The binder covered a highly charged surface of a DsrE family protein, where strands, loops and neighbouring helices present acidic side chains and arginines around a small hydrophobic patch. All structures and outcomes described here were predicted by a model, and none was measured in an experiment.

Target sequence: MAASEQSTLVVLTTGKEAFVRANAVLQMTLMVRKTGGMAVELLLLGPGVEILRSNQKNSAQFEQQLGELRRAGVRISVCEVSLANLGLTRDQMFDADVVKGGVEVGTRVGQGWNVLTF

Starting antibody Fv: VH: QVQLVQSGAEVKKPGASVKVSCKASGYTITDYDIHWVRQAPGQGLEWMGYIYPSISWIKYNEKFRGKATMTSDTSASTAYMELSSLRSDDTAVYYCARKSRRSRALDYWGQGTTVTVSS VL: DIVMTQSPSTLSASVGDRVTITCKASQDISMFLAWYQQKPGKAPKLLISDATNLQSGVPSRFSGSGSGTEFTLTISSLQPDDFATYFCQQLAERPFTFGQGTKLEIK

Co-folded model of the target and the binder:
Amino acid sequence: MAASEQSTLVVLTTGKEAFVRANAVLQMTLMVRKTGGMAVELLLLGPGVEILRSNQKNSAQFEQQLGELRRAGVRISVCEVSLANLGLTRDQMFDADVVKGGVEVGTRVGQGWNVLTF
Amino acid sequence: QVQLVQSGAEVKKPGASVKVSCKASGYTITDYDIHWVRQAPGQGLEWMGYIYPSISWIKYNEKFRGKATMTSDTSASTAYMELSSLRSDDTAVYYCARKSRRSRALDYWGQGTTVTVSS
Amino acid sequence: DIVMTQSPSTLSASVGDRVTITCKASQDISMFLAWYQQKPGKAPKLLISDATNLQSGVPSRFSGSGSGTEFTLTISSLQPDDFATYFCQQLAERPFTFGQGTKLEIK
């Protein structure tokens, strides 16, 4: 078996407005990590940053899902521009690595990562 | 070359406050988290919190919420940490450190600022 | 909070020895562990990130291993410059806690 050369960046742009889709993408991300034996990162972008809201109907469910992803070794990042556009305070958000979203995507494309956008 | 240069040692009386500065050079401060870590005399390291200066995104260790206030001035490439209502057990060396962009680790550290609170 | 327990707390060794320091996490932290070296009066210095990744400029005699809850830092042939205190830190969940430290002393 060849050494794993595959790595995947999952970009989630769908937030609470499409709960079933966001849940499915988070679960898919976990399964890719668990079954693929590859590095997996999750970037929350655009409306997807609302997954991090700590004071909404589905917050407990998303907190659990994000924790599960981290324990599986998935790095979770969030776009700074998307956060700024929402006007959310830092006390209303779960933790994630704040990044420049375009730079993250460009870097991973340049490194040959699979980039899956939802 | 990345460098974090902190303000000089401070001696304070109980009840006072202190503001430690951390000036970054050799990189763009708005691209990285700045973490604060303290070390009491003869003790280990204790994580206090971090700031992402671009949008003033801040997360505290809850132990230090209300004691520490983290801020930044991006035009001066400087992060700050203010400690309020100082007590003798706040005596420690306070470090700022940058988190690496790709790995979760503190890759560059300031030289430390000694804060001494007289009894 | 995730508790990081280092062993041993103090280690005496001679130049040329192989040294191993262990860090145990109270819960699964995957690979999100860093190792630091600190000399008296100096700031910590990053040695290893993500459990196994050697930082640029760090001598190859340093290596890290482990995942999940148990991690090791190994110095394959101890040099005089290596006598210092070593800390692990988990960066999986806030607060990003450190181990209590391991002081490596000359025998």

HC and LC mark the binder's heavy and light chains, and numbering runs sequentially along each chain. Each variant was compared with the working design, meaning the best so far, and its swaps were discarded unless stated otherwise.

## Variant 1

HC p.Arg102Glu left predicted affinity about the same. In CDR-H3, the arginine had formed a salt bridge with target Glu41 and a backbone hydrogen bond to Arg75, while sitting near the like charges of Arg75 and Arg108. Glutamate paired with target Arg108 instead, apparently an even trade.

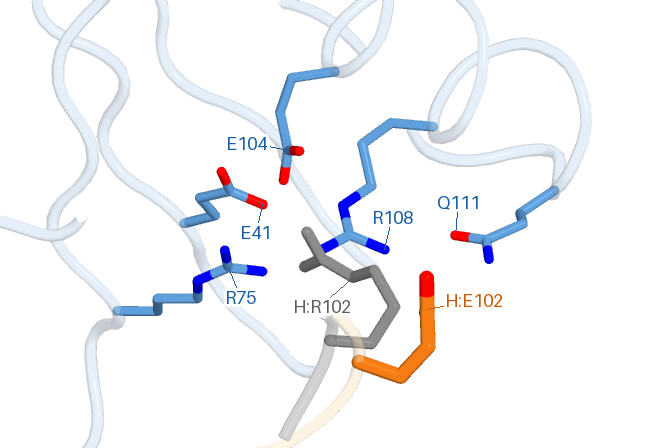
HC p.Arg102Glu, with the old side chain gray, the new one orange, and target residues including Glu41, Arg75 and Arg108 blue. Only one of the repeated predictions is pictured each time, with dashes for its possible hydrogen bonds; the text counts only contacts that most of the models share.

## Variant 2

HC p.Arg101Tyr with LC p.Asp50Gln gave a poorer predicted binder. The CDR-H3 tyrosine lay against target Val103 and Thr107, where arginine had made little contact, but the CDR-L2 glutamine gave up a salt bridge to target Arg75. The binder also shifted and shed several CDR-H2 contacts. Either swap could have been responsible.

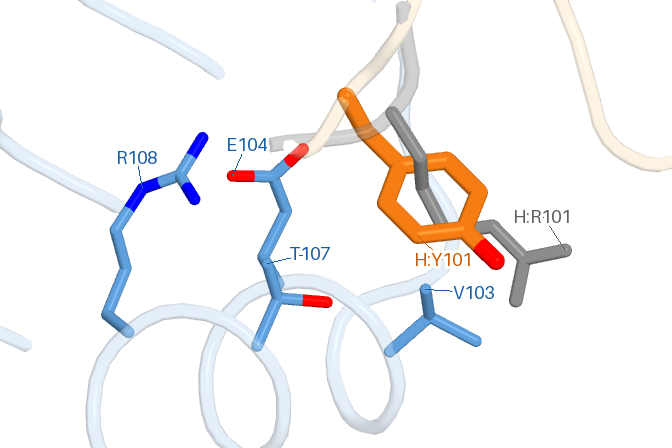
HC p.Arg101Tyr near target Val103 and Thr107, with the old binder overlaid on the new pose.

## Variant 3

With LC p.Phe32Thr and LC p.Glu93Ala, predicted affinity decreased sharply. The CDR-L1 phenylalanine had rested on target Gly73 and Arg75, whereas the CDR-L3 glutamate had only grazed target Arg71. Losing the ring was a plausible cause, but the variant could not be placed reliably, so its contacts were unknown.

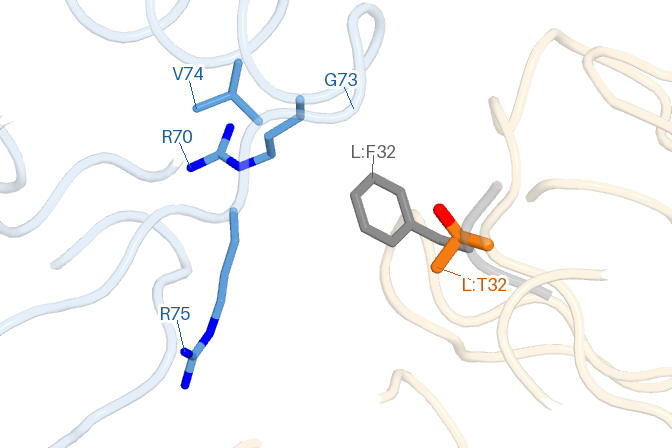
LC p.Phe32Thr with target Arg70, Gly73, Val74 and Arg75.

## Variant 4

The pair HC p.Arg101Tyr and LC p.Ser30Tyr was predicted to bind far worse. Both original residues had made only slight contact, the arginine with target Val103 and Glu104, and the CDR-L1 serine with target Arg70 through Gly73. Two bulky rings may have crowded the interface, although no dependable structure emerged to show it.

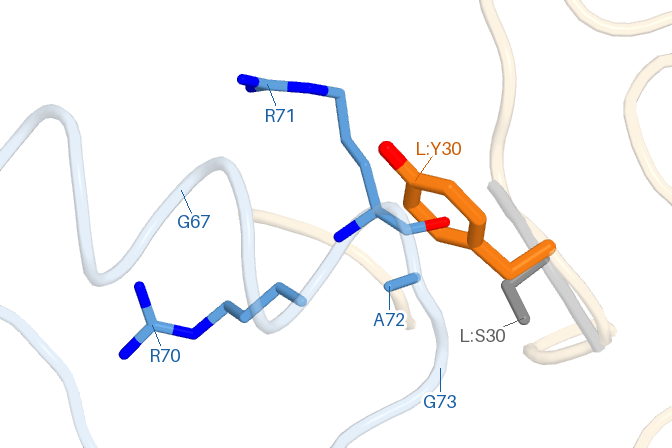
LC p.Ser30Tyr near target Arg70 through Gly73, with the variant overlaid on the earlier pose.

## Variant 5

The predicted effect of HC p.Ser56Arg with HC p.Arg102Glu was neutral. In CDR-H2, serine had scarcely reached target Arg90. Its replacement made a backbone hydrogen bond there but also brought two positive charges together, perhaps cancelling the gain. HC Glu102 again paired with target Arg108.

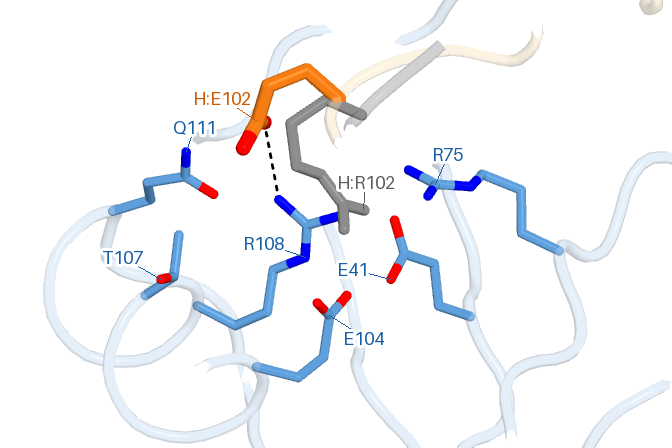
HC p.Arg102Glu among target Glu41, Arg75 and Arg108.

## Variant 6

HC p.Lys59Thr with HC p.Arg102Glu produced a better predicted binder, and both swaps entered the working design. The CDR-H2 lysine had hydrogen-bonded to the backbone of target Arg90 and Met93 and leaned on Asp95, while threonine merely brushed Arg90. HC Trp57 gained contact with target Thr89, and HC Glu102 bridged to target Arg108.

Because the glutamate alone had been neutral, threonine probably made the difference, at least in this pairing. Its sparser contacts did not explain why.

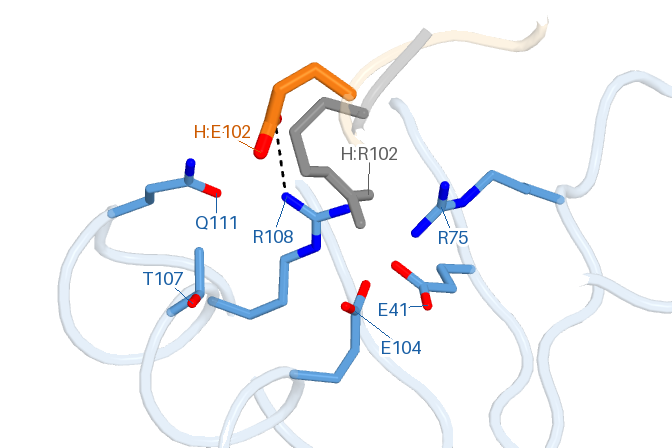
HC p.Arg102Glu beside target Glu41, Arg75, Thr107 and Arg108.

## Variant 7

Together, HC p.Thr30Trp and LC p.Ala92Gln were expected to hurt binding. The CDR-H1 threonine had lightly touched target Glu80 and Lys100, but tryptophan found no stable partner. In CDR-L3, glutamine met target Arg70 more fully than alanine had. Meanwhile HC Asp31 came close to target Glu80, a possible source of repulsion.

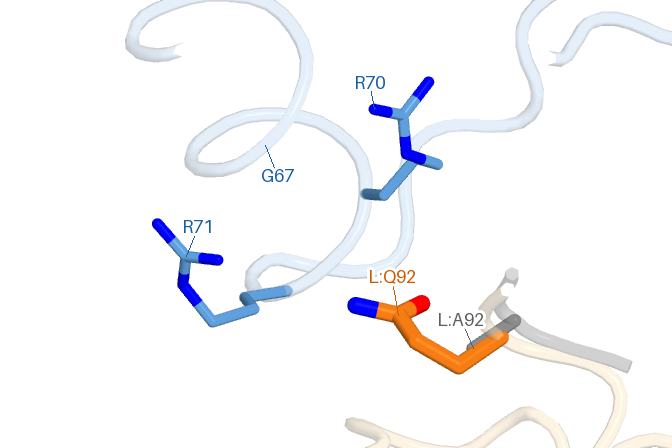
LC p.Ala92Gln with target Gly67, Arg70 and Arg71.

## Variant 8

Predicted affinity decreased with HC p.Tyr52Ile and LC p.Asp28Glu. In CDR-H2, isoleucine kept the tyrosine's contact with target Val98 but, lacking its ring and hydroxyl, lost both packing and a hydrogen bond to Glu80. The salt bridge from HC Glu102 to target Arg108 also disappeared. Closer contact between the CDR-L1 glutamate and target Arg71 apparently did not compensate.

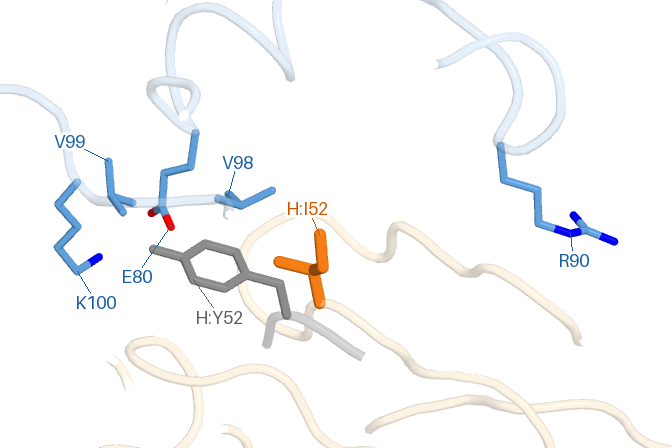
HC p.Tyr52Ile near target Glu80 and Val98.

## Variant 9

HC p.Arg104Ser plus LC p.Phe32Leu was predicted to bind about as well as the working design. Serine gave up a CDR-H3 salt bridge to target Asp97, and leucine only skimmed target Gly73, where the ring had rested. The binder shifted, however, and HC Tyr50 and HC Trp57 gained hydrogen bonds to the target's Ala96 backbone and Asp95, respectively. These may have offset the losses.

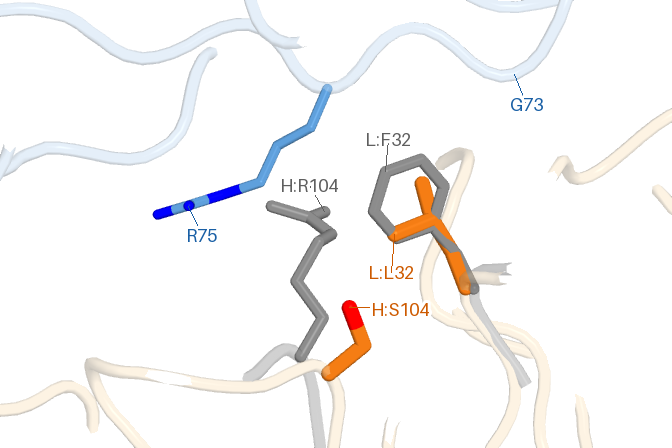
LC p.Phe32Leu and HC p.Arg104Ser with target Gly73 and Arg75, the old binder overlaid on the new pose.

## Variant 10

HC p.Lys99Phe and LC p.Phe96Trp had a positive predicted effect, and both were carried forward. The CDR-H3 lysine had paired with target Asp97, and the CDR-L3 phenylalanine had just reached target Asp95. Neither new ring touched the target consistently.

Instead the binder moved, so that HC Tyr50 settled on target Asp95 and hydrogen-bonded to the Ala96 backbone, while HC Trp57 bonded to target Asp95. The rings may have acted indirectly by reshaping the binder's own packing, though their contributions could not be separated.

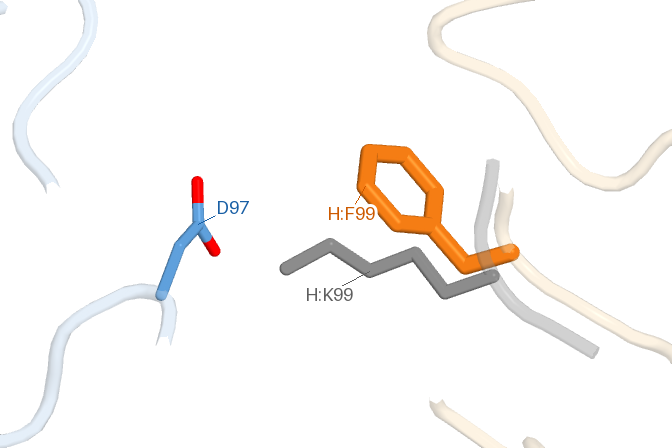
HC p.Lys99Phe with target Asp97.

## Variant 11

Combining HC p.Trp57Tyr with HC p.Arg104Glu made a much poorer predicted binder. The CDR-H2 tryptophan had covered target Leu83, Arg90, Met93 and Val98. The smaller tyrosine lost Leu83 and hydrogen-bonded to the target's Ala96 backbone instead of Asp95, from which HC Tyr50 also disengaged.

HC Arg104 had by now paired with target Glu41. Glutamate faced that like charge but bridged to target Arg75 and Arg108, so new salt bridges alone were no assurance of improvement.

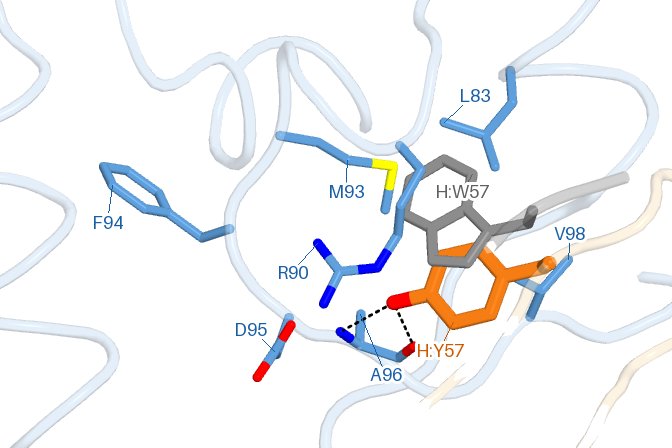
HC p.Trp57Tyr among target Leu83, Arg90, Met93, Asp95 and Val98.

## Variant 12

The predicted effect of HC p.Tyr52Trp with HC p.Ile58Gln was strongly negative. Tryptophan kept the tyrosine's contacts and extended to target Val99 and Lys100, while glutamine preserved a backbone hydrogen bond to target Arg90. These local contacts did not explain the drop. HC Tyr50 lost its hold on target Asp95, however, suggesting that CDR-H2 sat less well as a whole.

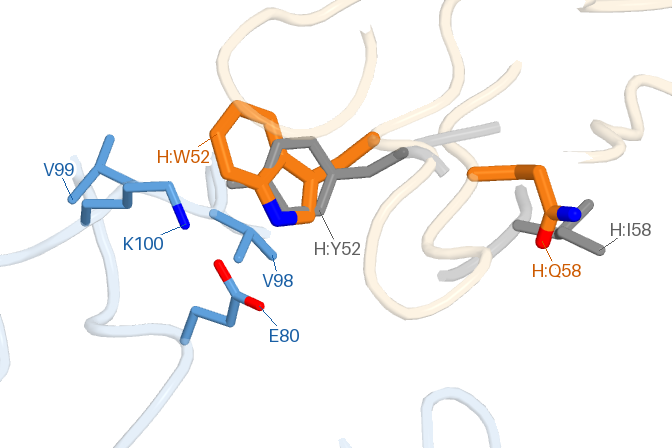
HC p.Tyr52Trp and HC p.Ile58Gln with target Glu80, Val98, Val99 and Lys100.

## Variant 13

A variant carrying HC p.Tyr32Asn and HC p.Thr59Lys was predicted to bind worse. Neither residue at the CDR-H1 position engaged the target steadily. HC Thr59, though, had come to hydrogen-bond with target Arg90 and Asp95, and the restored lysine only grazed them. This fitted a preference for a short polar side chain, although the asparagine could have mattered indirectly.

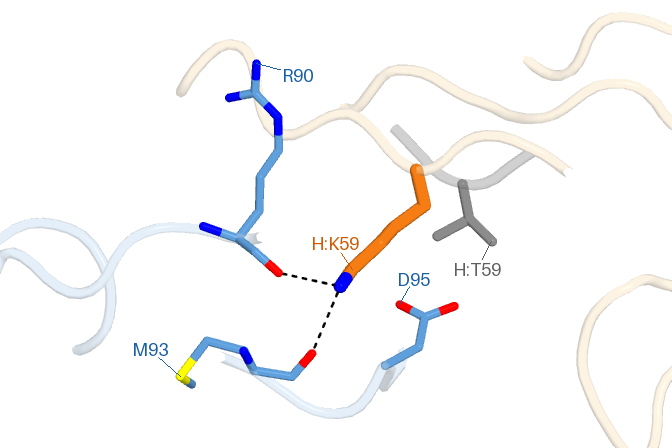
HC p.Thr59Lys beside target Arg90, Met93 and Asp95.

## Variant 14

HC p.Ile58Tyr with LC p.Phe32Arg was expected to hurt binding severely. Tyrosine added packing against target Arg90 and a hydrogen bond to Asp91. The new arginine lost the ring's contacts with target Gly73 and Arg75, perhaps repelled by the latter. The binder shifted, and HC Tyr50 again let go of target Asp95.

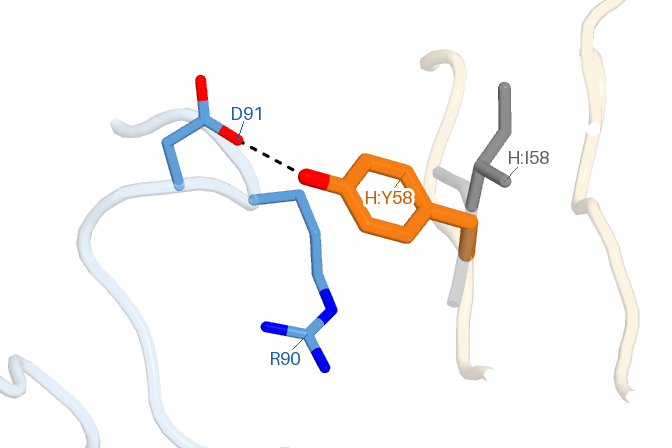
HC p.Ile58Tyr with target Arg90 and Asp91.

## Variant 15

Predicted affinity increased with LC p.Ala92Leu, which joined the working design. Alanine had hardly reached target Arg70, whereas leucine lay against both Arg70 and Arg71. Arginine has a hydrocarbon stem beneath its charged tip, which probably suited the nonpolar leucine. This lone swap earned the credit, even though HC Arg101 lost salt bridges to target Glu41 and Asp97.

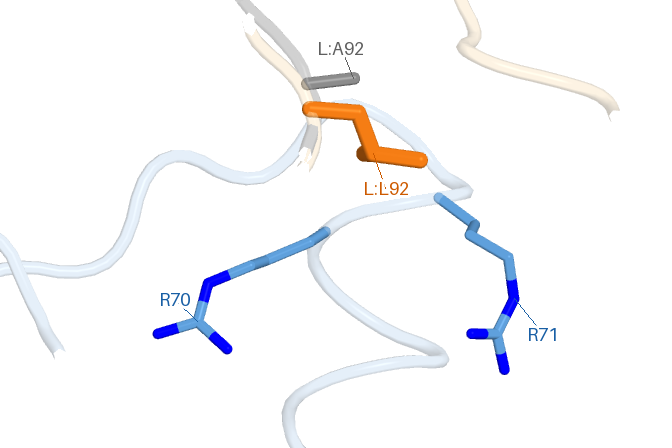
LC p.Ala92Leu next to target Arg70 and Arg71.

## Variant 16

LC p.Glu93Asp made no appreciable difference to predicted binding. Glutamate had lacked a steady partner, while the shorter aspartate met target Arg70 and formed a salt bridge. Lost packing of HC Arg104 on target Arg75 and of LC Met31 on target Gly73 may have balanced that gain.

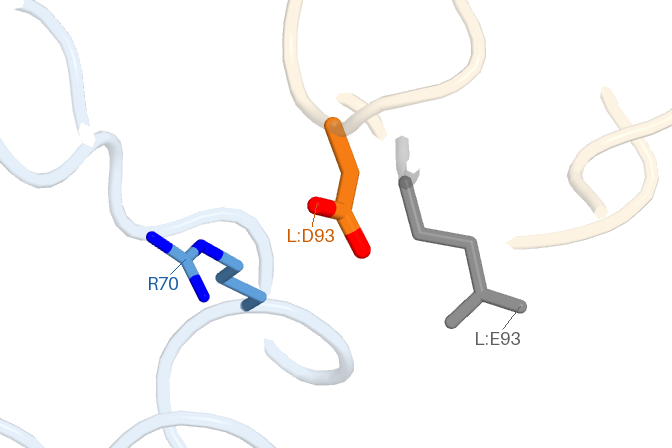
LC p.Glu93Asp with target Arg70.

## The resulting design

Variant 15 was the best overall, carrying HC p.Lys59Thr, HC p.Lys99Phe, HC p.Arg102Glu, LC p.Ala92Leu and LC p.Phe96Trp. It was a far better predicted binder than the start, and its interface was modelled with confidence.

Final sequence: VH: QVQLVQSGAEVKKPGASVKVSCKASGYTITDYDIHWVRQAPGQGLEWMGYIYPSISWITYNEKFRGKATMTSDTSASTAYMELSSLRSDDTAVYYCARFSRESRALDYWGQGTTVTVSS VL: DIVMTQSPSTLSASVGDRVTITCKASQDISMFLAWYQQKPGKAPKLLISDATNLQSGVPSRFSGSGSGTEFTLTISSLQPDDFATYFCQQLLERPWTFGQGTKLEIK

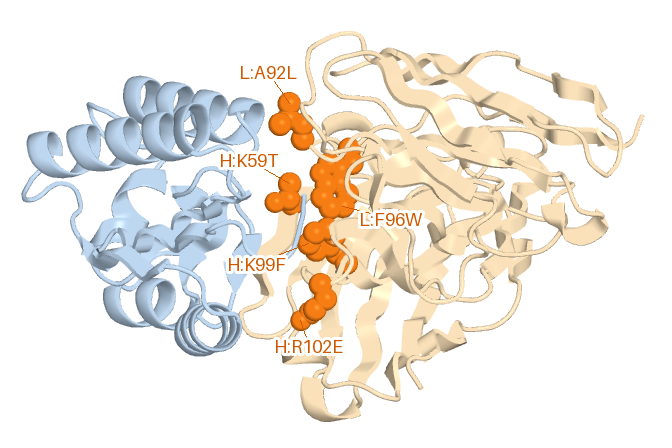
The whole final complex, with the target pale blue, the binder pale orange, and side chains that differ from the start as orange spheres.

The predictions favored an interface built on CDR-H2. It used HC Trp57 over target Leu83, Met93 and Val98, HC Tyr52 against target Glu80 and Val98, and the hydroxyl-bearing HC Tyr50 and HC Thr59 at target Asp95. On the light chain, they favored nonpolar side chains against the target's arginines, with LC Phe32 at Arg75 and LC Leu92 at Arg70 and Arg71. HC Phe99 and LC Trp96 were favored as a pair, seemingly as internal support. Salt bridges completed the site, including LC Asp50 to target Arg75 and LC Arg94 to target Asp95 and Asp97.

The predictions argued against replacing HC Tyr52 or HC Trp57, placing a polar or charged residue at LC position 32, or putting tyrosine at HC position 101, although each warning came from paired swaps. Rearranging salt bridges alone brought little. Above all, the predictions disfavored gaining local contacts at the expense of CDR-H2's fit around target Asp95.